# Fitting a nanobody to a bacterial endonuclease

How do you grip a surface where grease and charge sit side by side? On this bacterial endonuclease, hydrophobic Val47, Leu78 and a terminal tryptophan shared a site with Glu45, Lys49 and Gln8. A binder had to cover the oily groups without leaving polar ones buried and unpartnered. Every structure and binding effect here was computed, and none was measured.

The target: MFYVYVLQSLKNGRLYTGSTNNLERRLSEHNAGQSKYTKHTAPFELVYKEVYNTRVDAFKREMFLKTGKGRDEIKKLLQAAVIQW

The starting nanobody: QVQLVESGGGLVQPGGSLRLSCAASGSIPGILLMGWYRQAPGEQRESVASMLSDGDTNYADSVKGRFTISRDNAKNTVALQMNSLKPEDTAVYYCHARAWASGQFYHYWGQGTQVTVSS

Modelled complex:
Amino acid sequence: MFYVYVLQSLKNGRLYTGSTNNLERRLSEHNAGQSKYTKHTAPFELVYKEVYNTRVDAFKREMFLKTGKGRDEIKKLLQAAVIQW
Amino acid sequence: QVQLVESGGGLVQPGGSLRLSCAASGSIPGILLMGWYRQAPGEQRESVASMLSDGDTNYADSVKGRFTISRDNAKNTVALQMNSLKPEDTAVYYCHARAWASGQFYHYWGQGTQVTVSS
């Protein structure tokens, strides 16, 4: 299984989008400062994810979500993912 | 304002168990995740366990296999079962929720409950 994920930095509030075949390991890597682009903005919380059967589909989705239209889509995805407690 | 309230902390011997529980004082309409953080004296607050709105969970490496997060939607609570407790688990444990509402992120924090693991 492949994941497309959105993290929020607890340090600066910004969103980071990525894809991986191991979500738990990737989040641990980001929080340990082992990613070039997120090293200085740890720690992170995972706020959204999607599951794909193939790496190619996950990568295409990640690339779309990193565009301007993709950033607008993330807001819609977050709204659709919420539940009421 | 809605508040998160923790319960279940206390003093326990190494190898023992505790169950923490967290309830909201009212409805939180935009929950993306709920979870637990902890802070020991002189340390930064760290994530322990979290659950996304779809039920998927994440754990700190130091607690995997010993701690289990769960959610009871009928009671609007989230719990942390802590087994095989070690002195290094001693900390104040905070319930946490992340919400998305009206185009913005919101954070909710409980007041904390002390967990002490000592002989």

Numbering runs sequentially along each chain, not by antibody convention. All mutations were in the nanobody, each pair made on the best design so far and compared with it.

## Leu33 to Ile, Arg98 to Trp

Leu33, in CDR1, rested against the target's Glu45. Arg98, in CDR3, formed a salt bridge with that glutamate, hydrogen-bonded to Gln8 and touched Val47. The mutant was predicted to bind far more weakly, with no reliable pose. Tryptophan may have been too bulky for this polar spot.

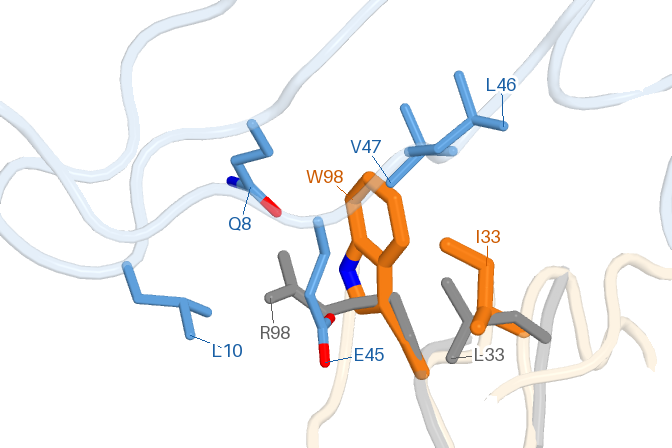
Arg98 to Trp and Leu33 to Ile, overlaid on the earlier pose near target Gln8 and Glu45, with old side chains gray, new ones orange and target residues blue. Throughout, dashed lines are the polar contacts of just the one model drawn; the text goes by what most predictions agree on, which may be fewer bonds.

## Leu33 to Tyr, Asp54 to Ala

Leu33 touched the target's Glu45, while Asp54, in CDR2, paired with its Lys49. The predicted loss was large, and the pose uncertain. Crowding by tyrosine or removal of the charge could have been responsible.

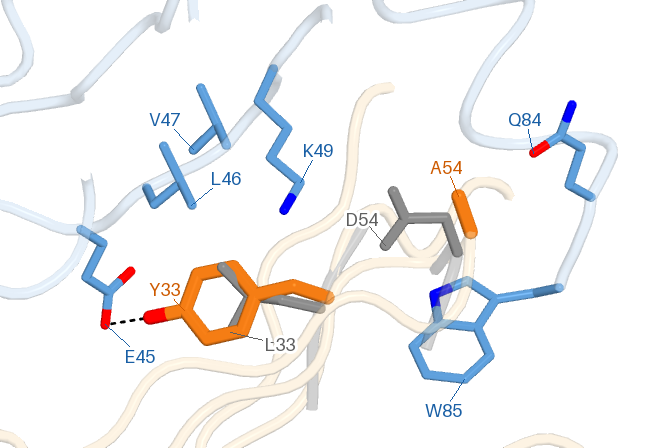
Leu33 to Tyr and Asp54 to Ala, near target Glu45 and Lys49.

## Ile31 to Leu, Arg98 to Val

Ile31, in CDR1, lay against the target's Ile83 and Trp85, sharing a backbone hydrogen bond with Ile83; Arg98 engaged Gln8 and Glu45. These mutations were predicted to be very damaging. No dependable complex emerged, perhaps because valine's side chain could hydrogen-bond to neither of the arginine's partners.

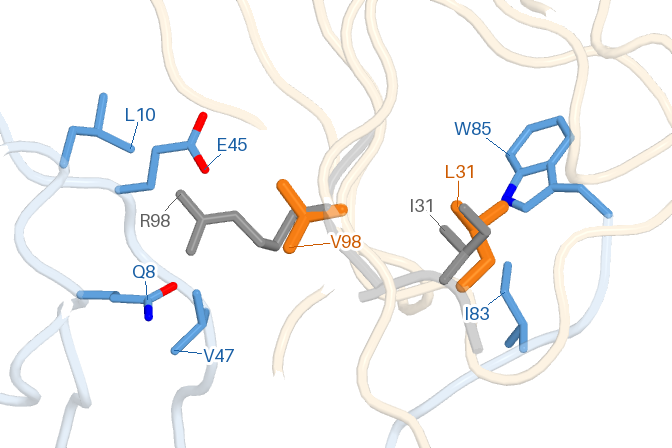
Arg98 to Val and Ile31 to Leu, overlaid on the earlier pose near target Glu45 and Ile83.

## Leu33 to Ile, Arg98 to Asp

Both original residues contacted the target's Glu45. The predicted effect was strongly negative, leaving the pose unresolved. Aspartate beside glutamate would plausibly repel, though the isoleucine may have contributed.

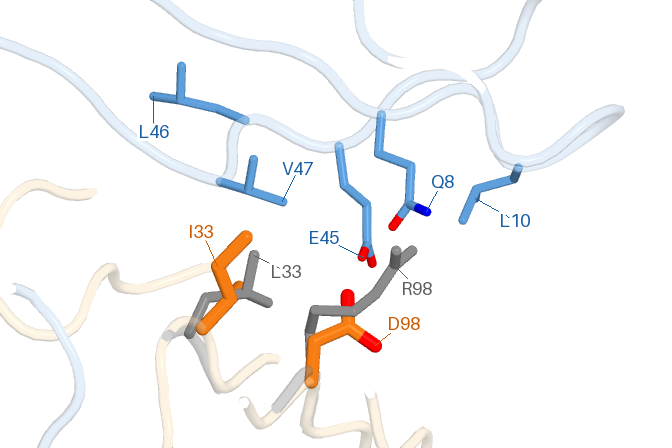
Arg98 to Asp and Leu33 to Ile, overlaid on the earlier pose near target Gln8 and Glu45.

## Ile31 to Thr, Phe105 to Tyr

Ile31 touched the target's Ile83 and Trp85, and Phe105, in CDR3, nestled among its Gln8, Leu15, Val47 and Leu78. The pair was predicted to weaken binding greatly, with no convincing placement. Each mutation brought a hydroxyl into mostly oily surroundings, possibly at a cost.

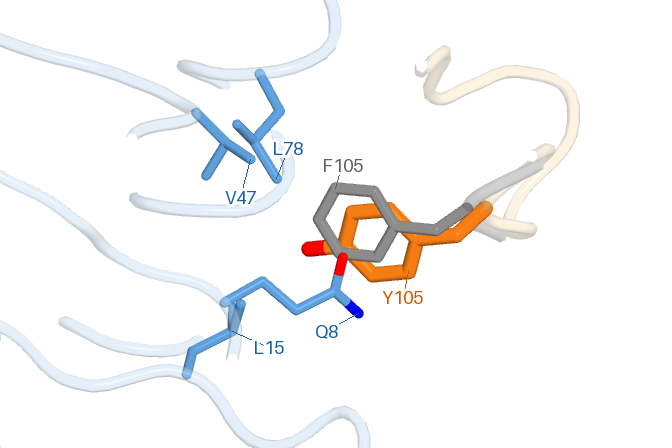
Phe105 to Tyr, overlaid on the earlier pose near target Leu15, Val47 and Leu78.

## Leu52 to Ser, Phe105 to Trp

Leu52, in CDR2, covered the target's Leu46, Val47 and Lys49, while Phe105 occupied the patch around Leu15. A large predicted loss followed, without a trustworthy pose. Serine probably covered too little, and tryptophan may have needed too much room.

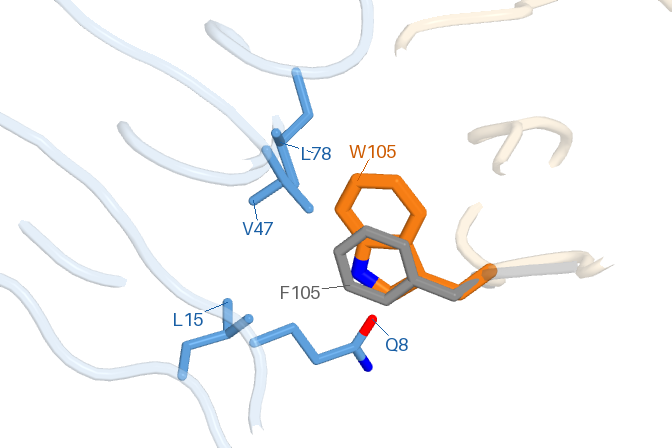
Phe105 to Trp, overlaid on the earlier pose near target Leu15, Val47 and Leu78.

## Ile31 to Val, Trp100 to Tyr

Ile31 met the target's Ile83 and Trp85; Trp100, in CDR3, spread over its Lys75, Leu78, Gln79 and Val82. This mutant was predicted to bind more tightly and became the best design so far. Val31 kept the backbone bond and the Trp85 contact, while Tyr100 touched only Leu78 and Gln79. The nanobody's framework Val78 also reached Trp85. Smaller side chains may have eased the fit, but the contacts gave no clear explanation.

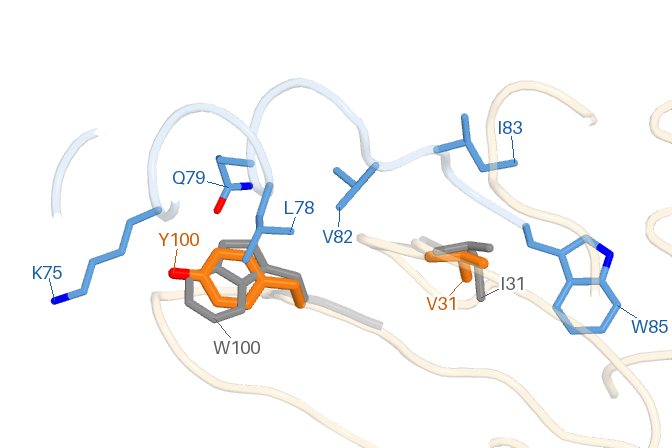
Trp100 to Tyr and Ile31 to Val, near target Leu78, Gln79, Ile83 and Trp85.

## Arg98 to Asn, Ala101 to Val

Arg98 still held the target's Gln8 and Glu45, whereas Ala101 only grazed its Gln79. The predicted gain was large, and both mutations were carried forward. Asn98 hydrogen-bonded to Gln8 and Glu45, and the nanobody's His107 gained a bond to Gln8, although Asp54 lost its salt bridge. Val101 made no lasting contact. A compact, neutral amide may have satisfied this polar spot as tryptophan, valine and aspartate could not, though it was never tested alone.

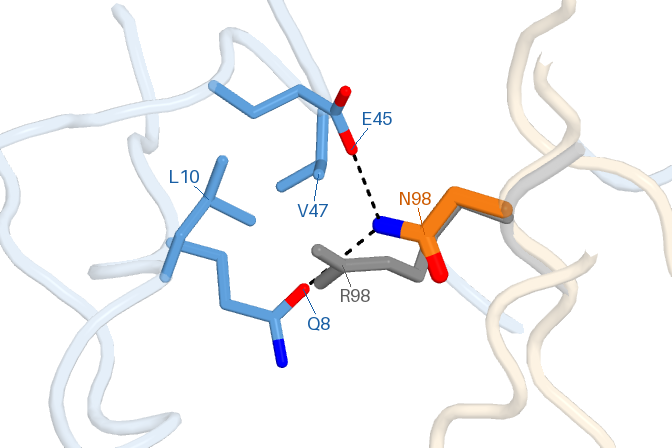
Arg98 to Asn, near target Gln8 and Glu45.

## Leu32 to Met, Leu33 to Thr

In CDR1, Leu32 touched the target's Val47, Leu78 and Val82, and Leu33 its Glu45 and Val47. The changes were predicted to weaken binding. Thr33 added a hydrogen bond to Glu45, but Met32 lost Val82, so the new bond perhaps failed to repay poorer hydrophobic packing.

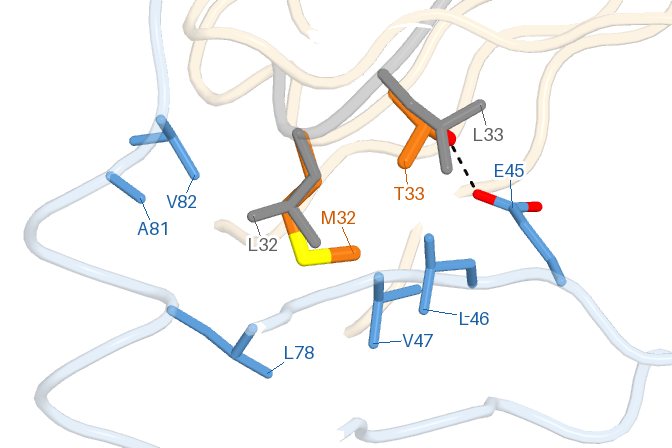
Leu32 to Met and Leu33 to Thr, near target Glu45, Val47 and Val82.

## Ser27 to Thr, Phe105 to Gly

Ser27, in CDR1, hydrogen-bonded to the target's Gln84 and Trp85 backbone; Phe105 covered Gln8, Leu15 and Leu78. Binding was predicted to be much weaker. Thr27 merely leaned on Gln84, and Gly105 had no stable contact. Lost hydrogen bonds and an uncovered oily patch probably both mattered.

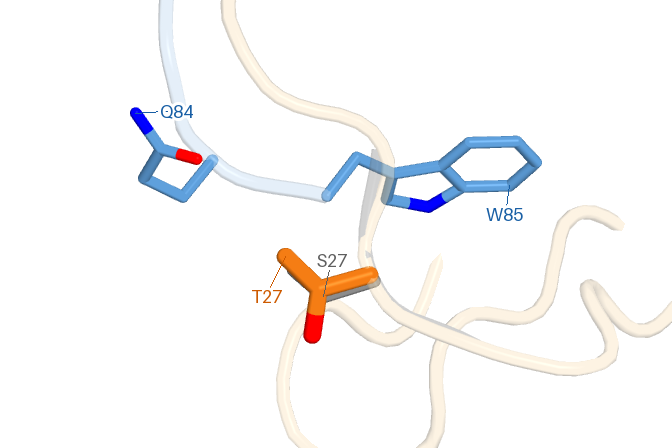
Ser27 to Thr, near target Gln84 and Trp85.

## Val31 to Gln, Ser102 to Asn

Val31 bonded to the target's Ile83 backbone and touched Trp85, while Ser102, in CDR3, brushed Gln79. The predicted effect was severely negative, with no credible pose. A long polar glutamine may have been ill suited to those hydrophobic neighbours.

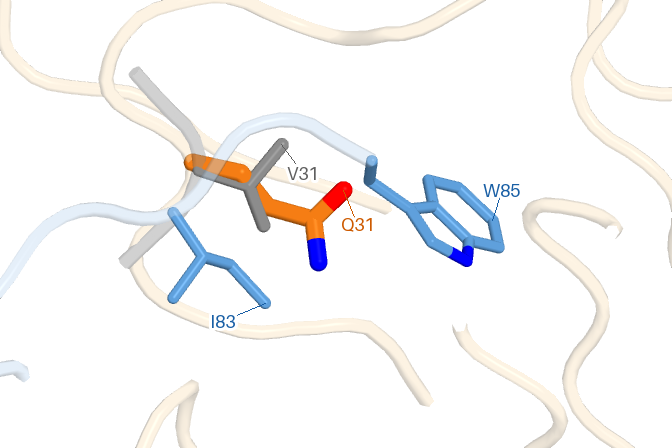
Val31 to Gln, overlaid on the earlier pose near target Ile83 and Trp85.

## Tyr100 to Asp, Ser102 to Thr

Tyr100 lay on the target's Leu78 and Gln79, which Ser102 scarcely reached at Gln79. This combination was predicted to be highly damaging, and its placement was unreliable. Trading a ring for a charge beside leucine was the likelier cause.

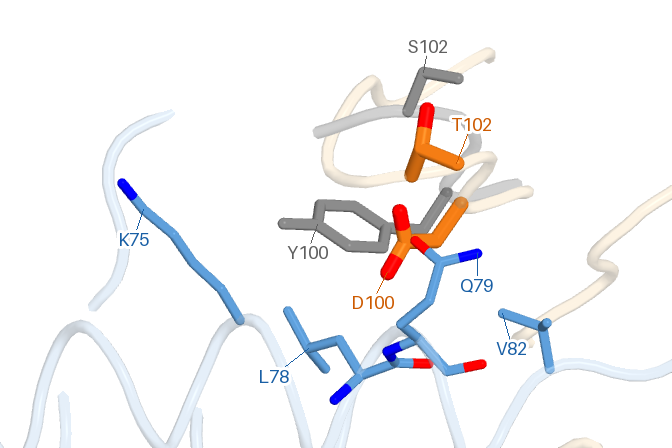
Tyr100 to Asp and Ser102 to Thr, overlaid on the earlier pose near target Leu78 and Gln79.

## Tyr100 to Val, Phe105 to Tyr

Both original rings touched the target's Leu78, with Tyr100 also on Gln79 and Phe105 on Gln8 and Leu15. The result was a predicted loss. Val100 gained a backbone hydrogen bond to Gln79 but left Leu78, and Tyr105 left Leu15. Thinner hydrophobic coverage probably outweighed the new bond.

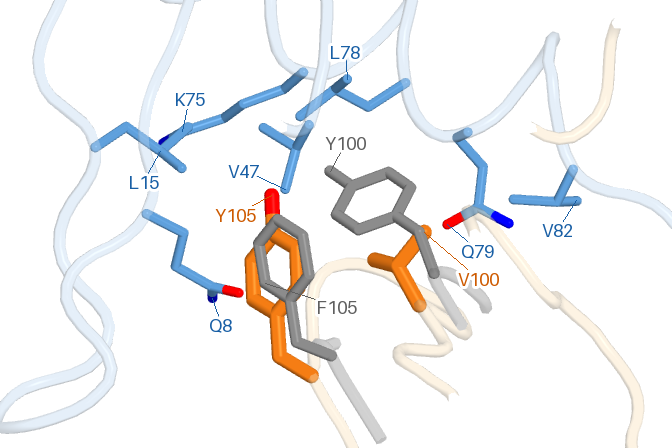
Phe105 to Tyr and Tyr100 to Val, near target Leu15, Leu78 and Gln79.

## Asp56 to Thr, Asn58 to Thr

In CDR2, Asp56 formed a salt bridge with the target's Lys49, and Asn58 skimmed its Glu24 and Leu27. The pair was predicted to be advantageous and became the best design so far. Thr56 hydrogen-bonded to Lys49 and still lay against it, while Thr58 settled onto Glu24. Threonine's mix of hydroxyl and methyl may have suited these charged side chains and their hydrocarbon stems.

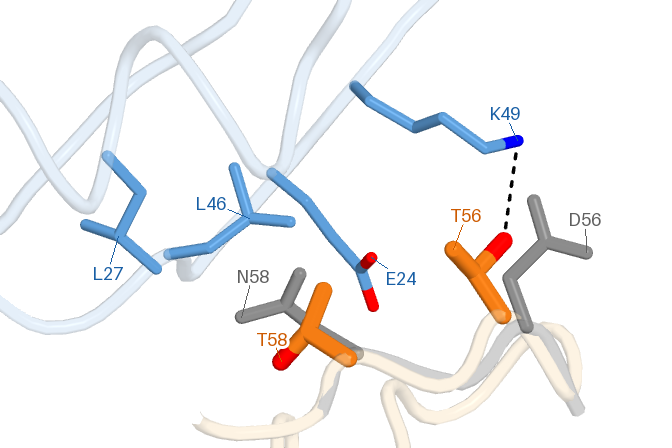
Asp56 to Thr and Asn58 to Thr, near target Glu24 and Lys49.

## Leu32 to Ile, Tyr59 to Lys

Leu32 contacted the target's Val47, Leu78, Ala81 and Val82; Tyr59, in CDR2, bonded to Glu24 through its backbone. The mutations were predicted to be tolerated, with little change, and were not kept. Ile32 retained only Val47 and Val82. Lys59 preserved the backbone bond, which presumably did not require tyrosine.

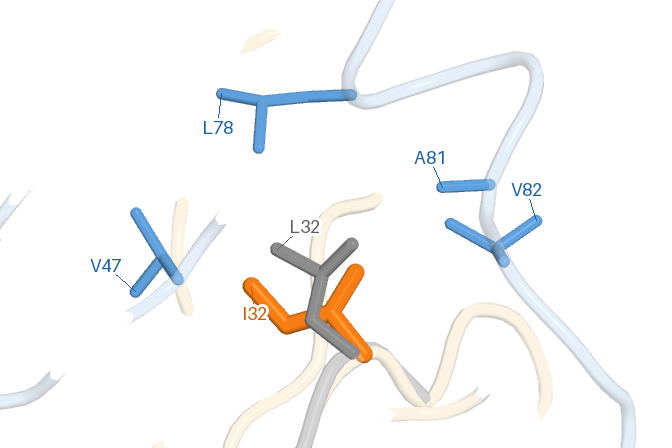
Leu32 to Ile, near target Val47, Leu78 and Val82.

## Leu52 to Arg, Tyr59 to Gly

Leu52 lay along the target's Leu46, Val47 and Tyr48, and Tyr59 held Glu24 by its backbone. The mutant was predicted to bind much more weakly. Arg52 hydrogen-bonded to Val47's backbone instead of packing against it, and Gly59 lost the Glu24 bond. A charge on this hydrophobic strand, or glycine's flexibility, may have unsettled the fit.

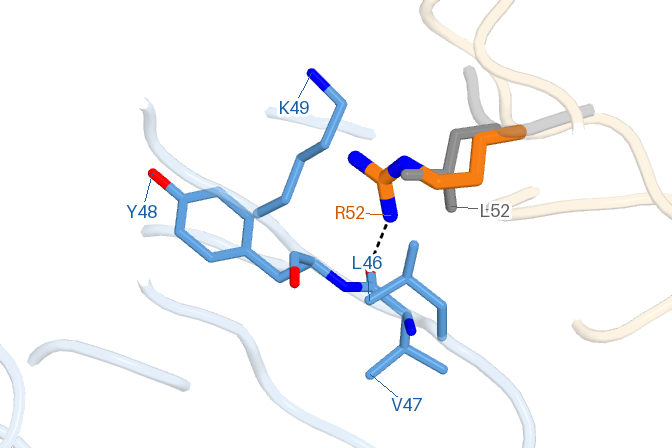
Leu52 to Arg, near target Leu46, Val47 and Tyr48.

## What this target wants from a binder

The overall best design carried Val31, Thr56, Thr58, Asn98, Tyr100 and Val101. It had a confidently modelled interface and was predicted to bind far more tightly than the start.

Its sequence: QVQLVESGGGLVQPGGSLRLSCAASGSIPGVLLMGWYRQAPGEQRESVASMLSDGTTTYADSVKGRFTISRDNAKNTVALQMNSLKPEDTAVYYCHANAYVSGQFYHYWGQGTQVTVSS

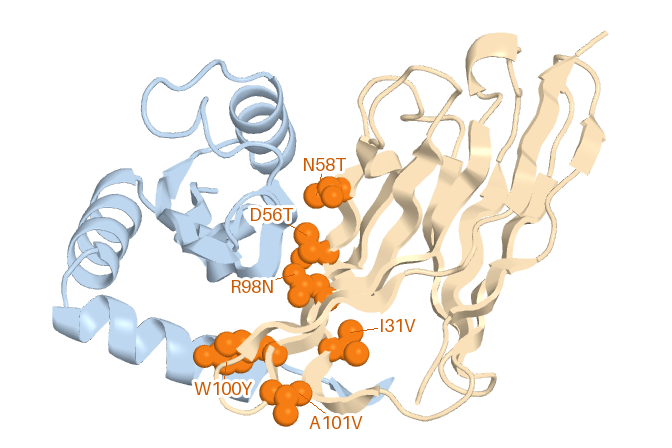
The final complex, with the target pale blue, the nanobody pale orange and side chains that differ from the start as orange spheres.

Because mutations came in pairs, single-position preferences remained inferences. The predictions favored a CDR1 that bonded to the backbone of the target's Ile83 and Trp85, with Ser27 beside Gln84 and a small, branched hydrophobe at 31. The nanobody's Met34 and framework residues enclosed Trp85.

Over the target's oily surface, the predictions favored leucine at 33 and 52, leucine or isoleucine at 32, tyrosine at 100 and phenylalanine at 105. At its polar spots, they favored neutral hydrogen bonders: Asn98 for Gln8 and Glu45, and Thr56 for Lys49, with Thr58 against Glu24. The nanobody's Tyr37 and His96 also held Glu45, and Asp54 paired with Lys49 in the final model.

They disfavored mutants with bulky, oily or acidic replacements at 98, polar residues at 31 or 52, a lost ring at 100, or any tested substitute for Phe105. A new hydrogen bond did not make up for lost hydrophobic contact in these predictions.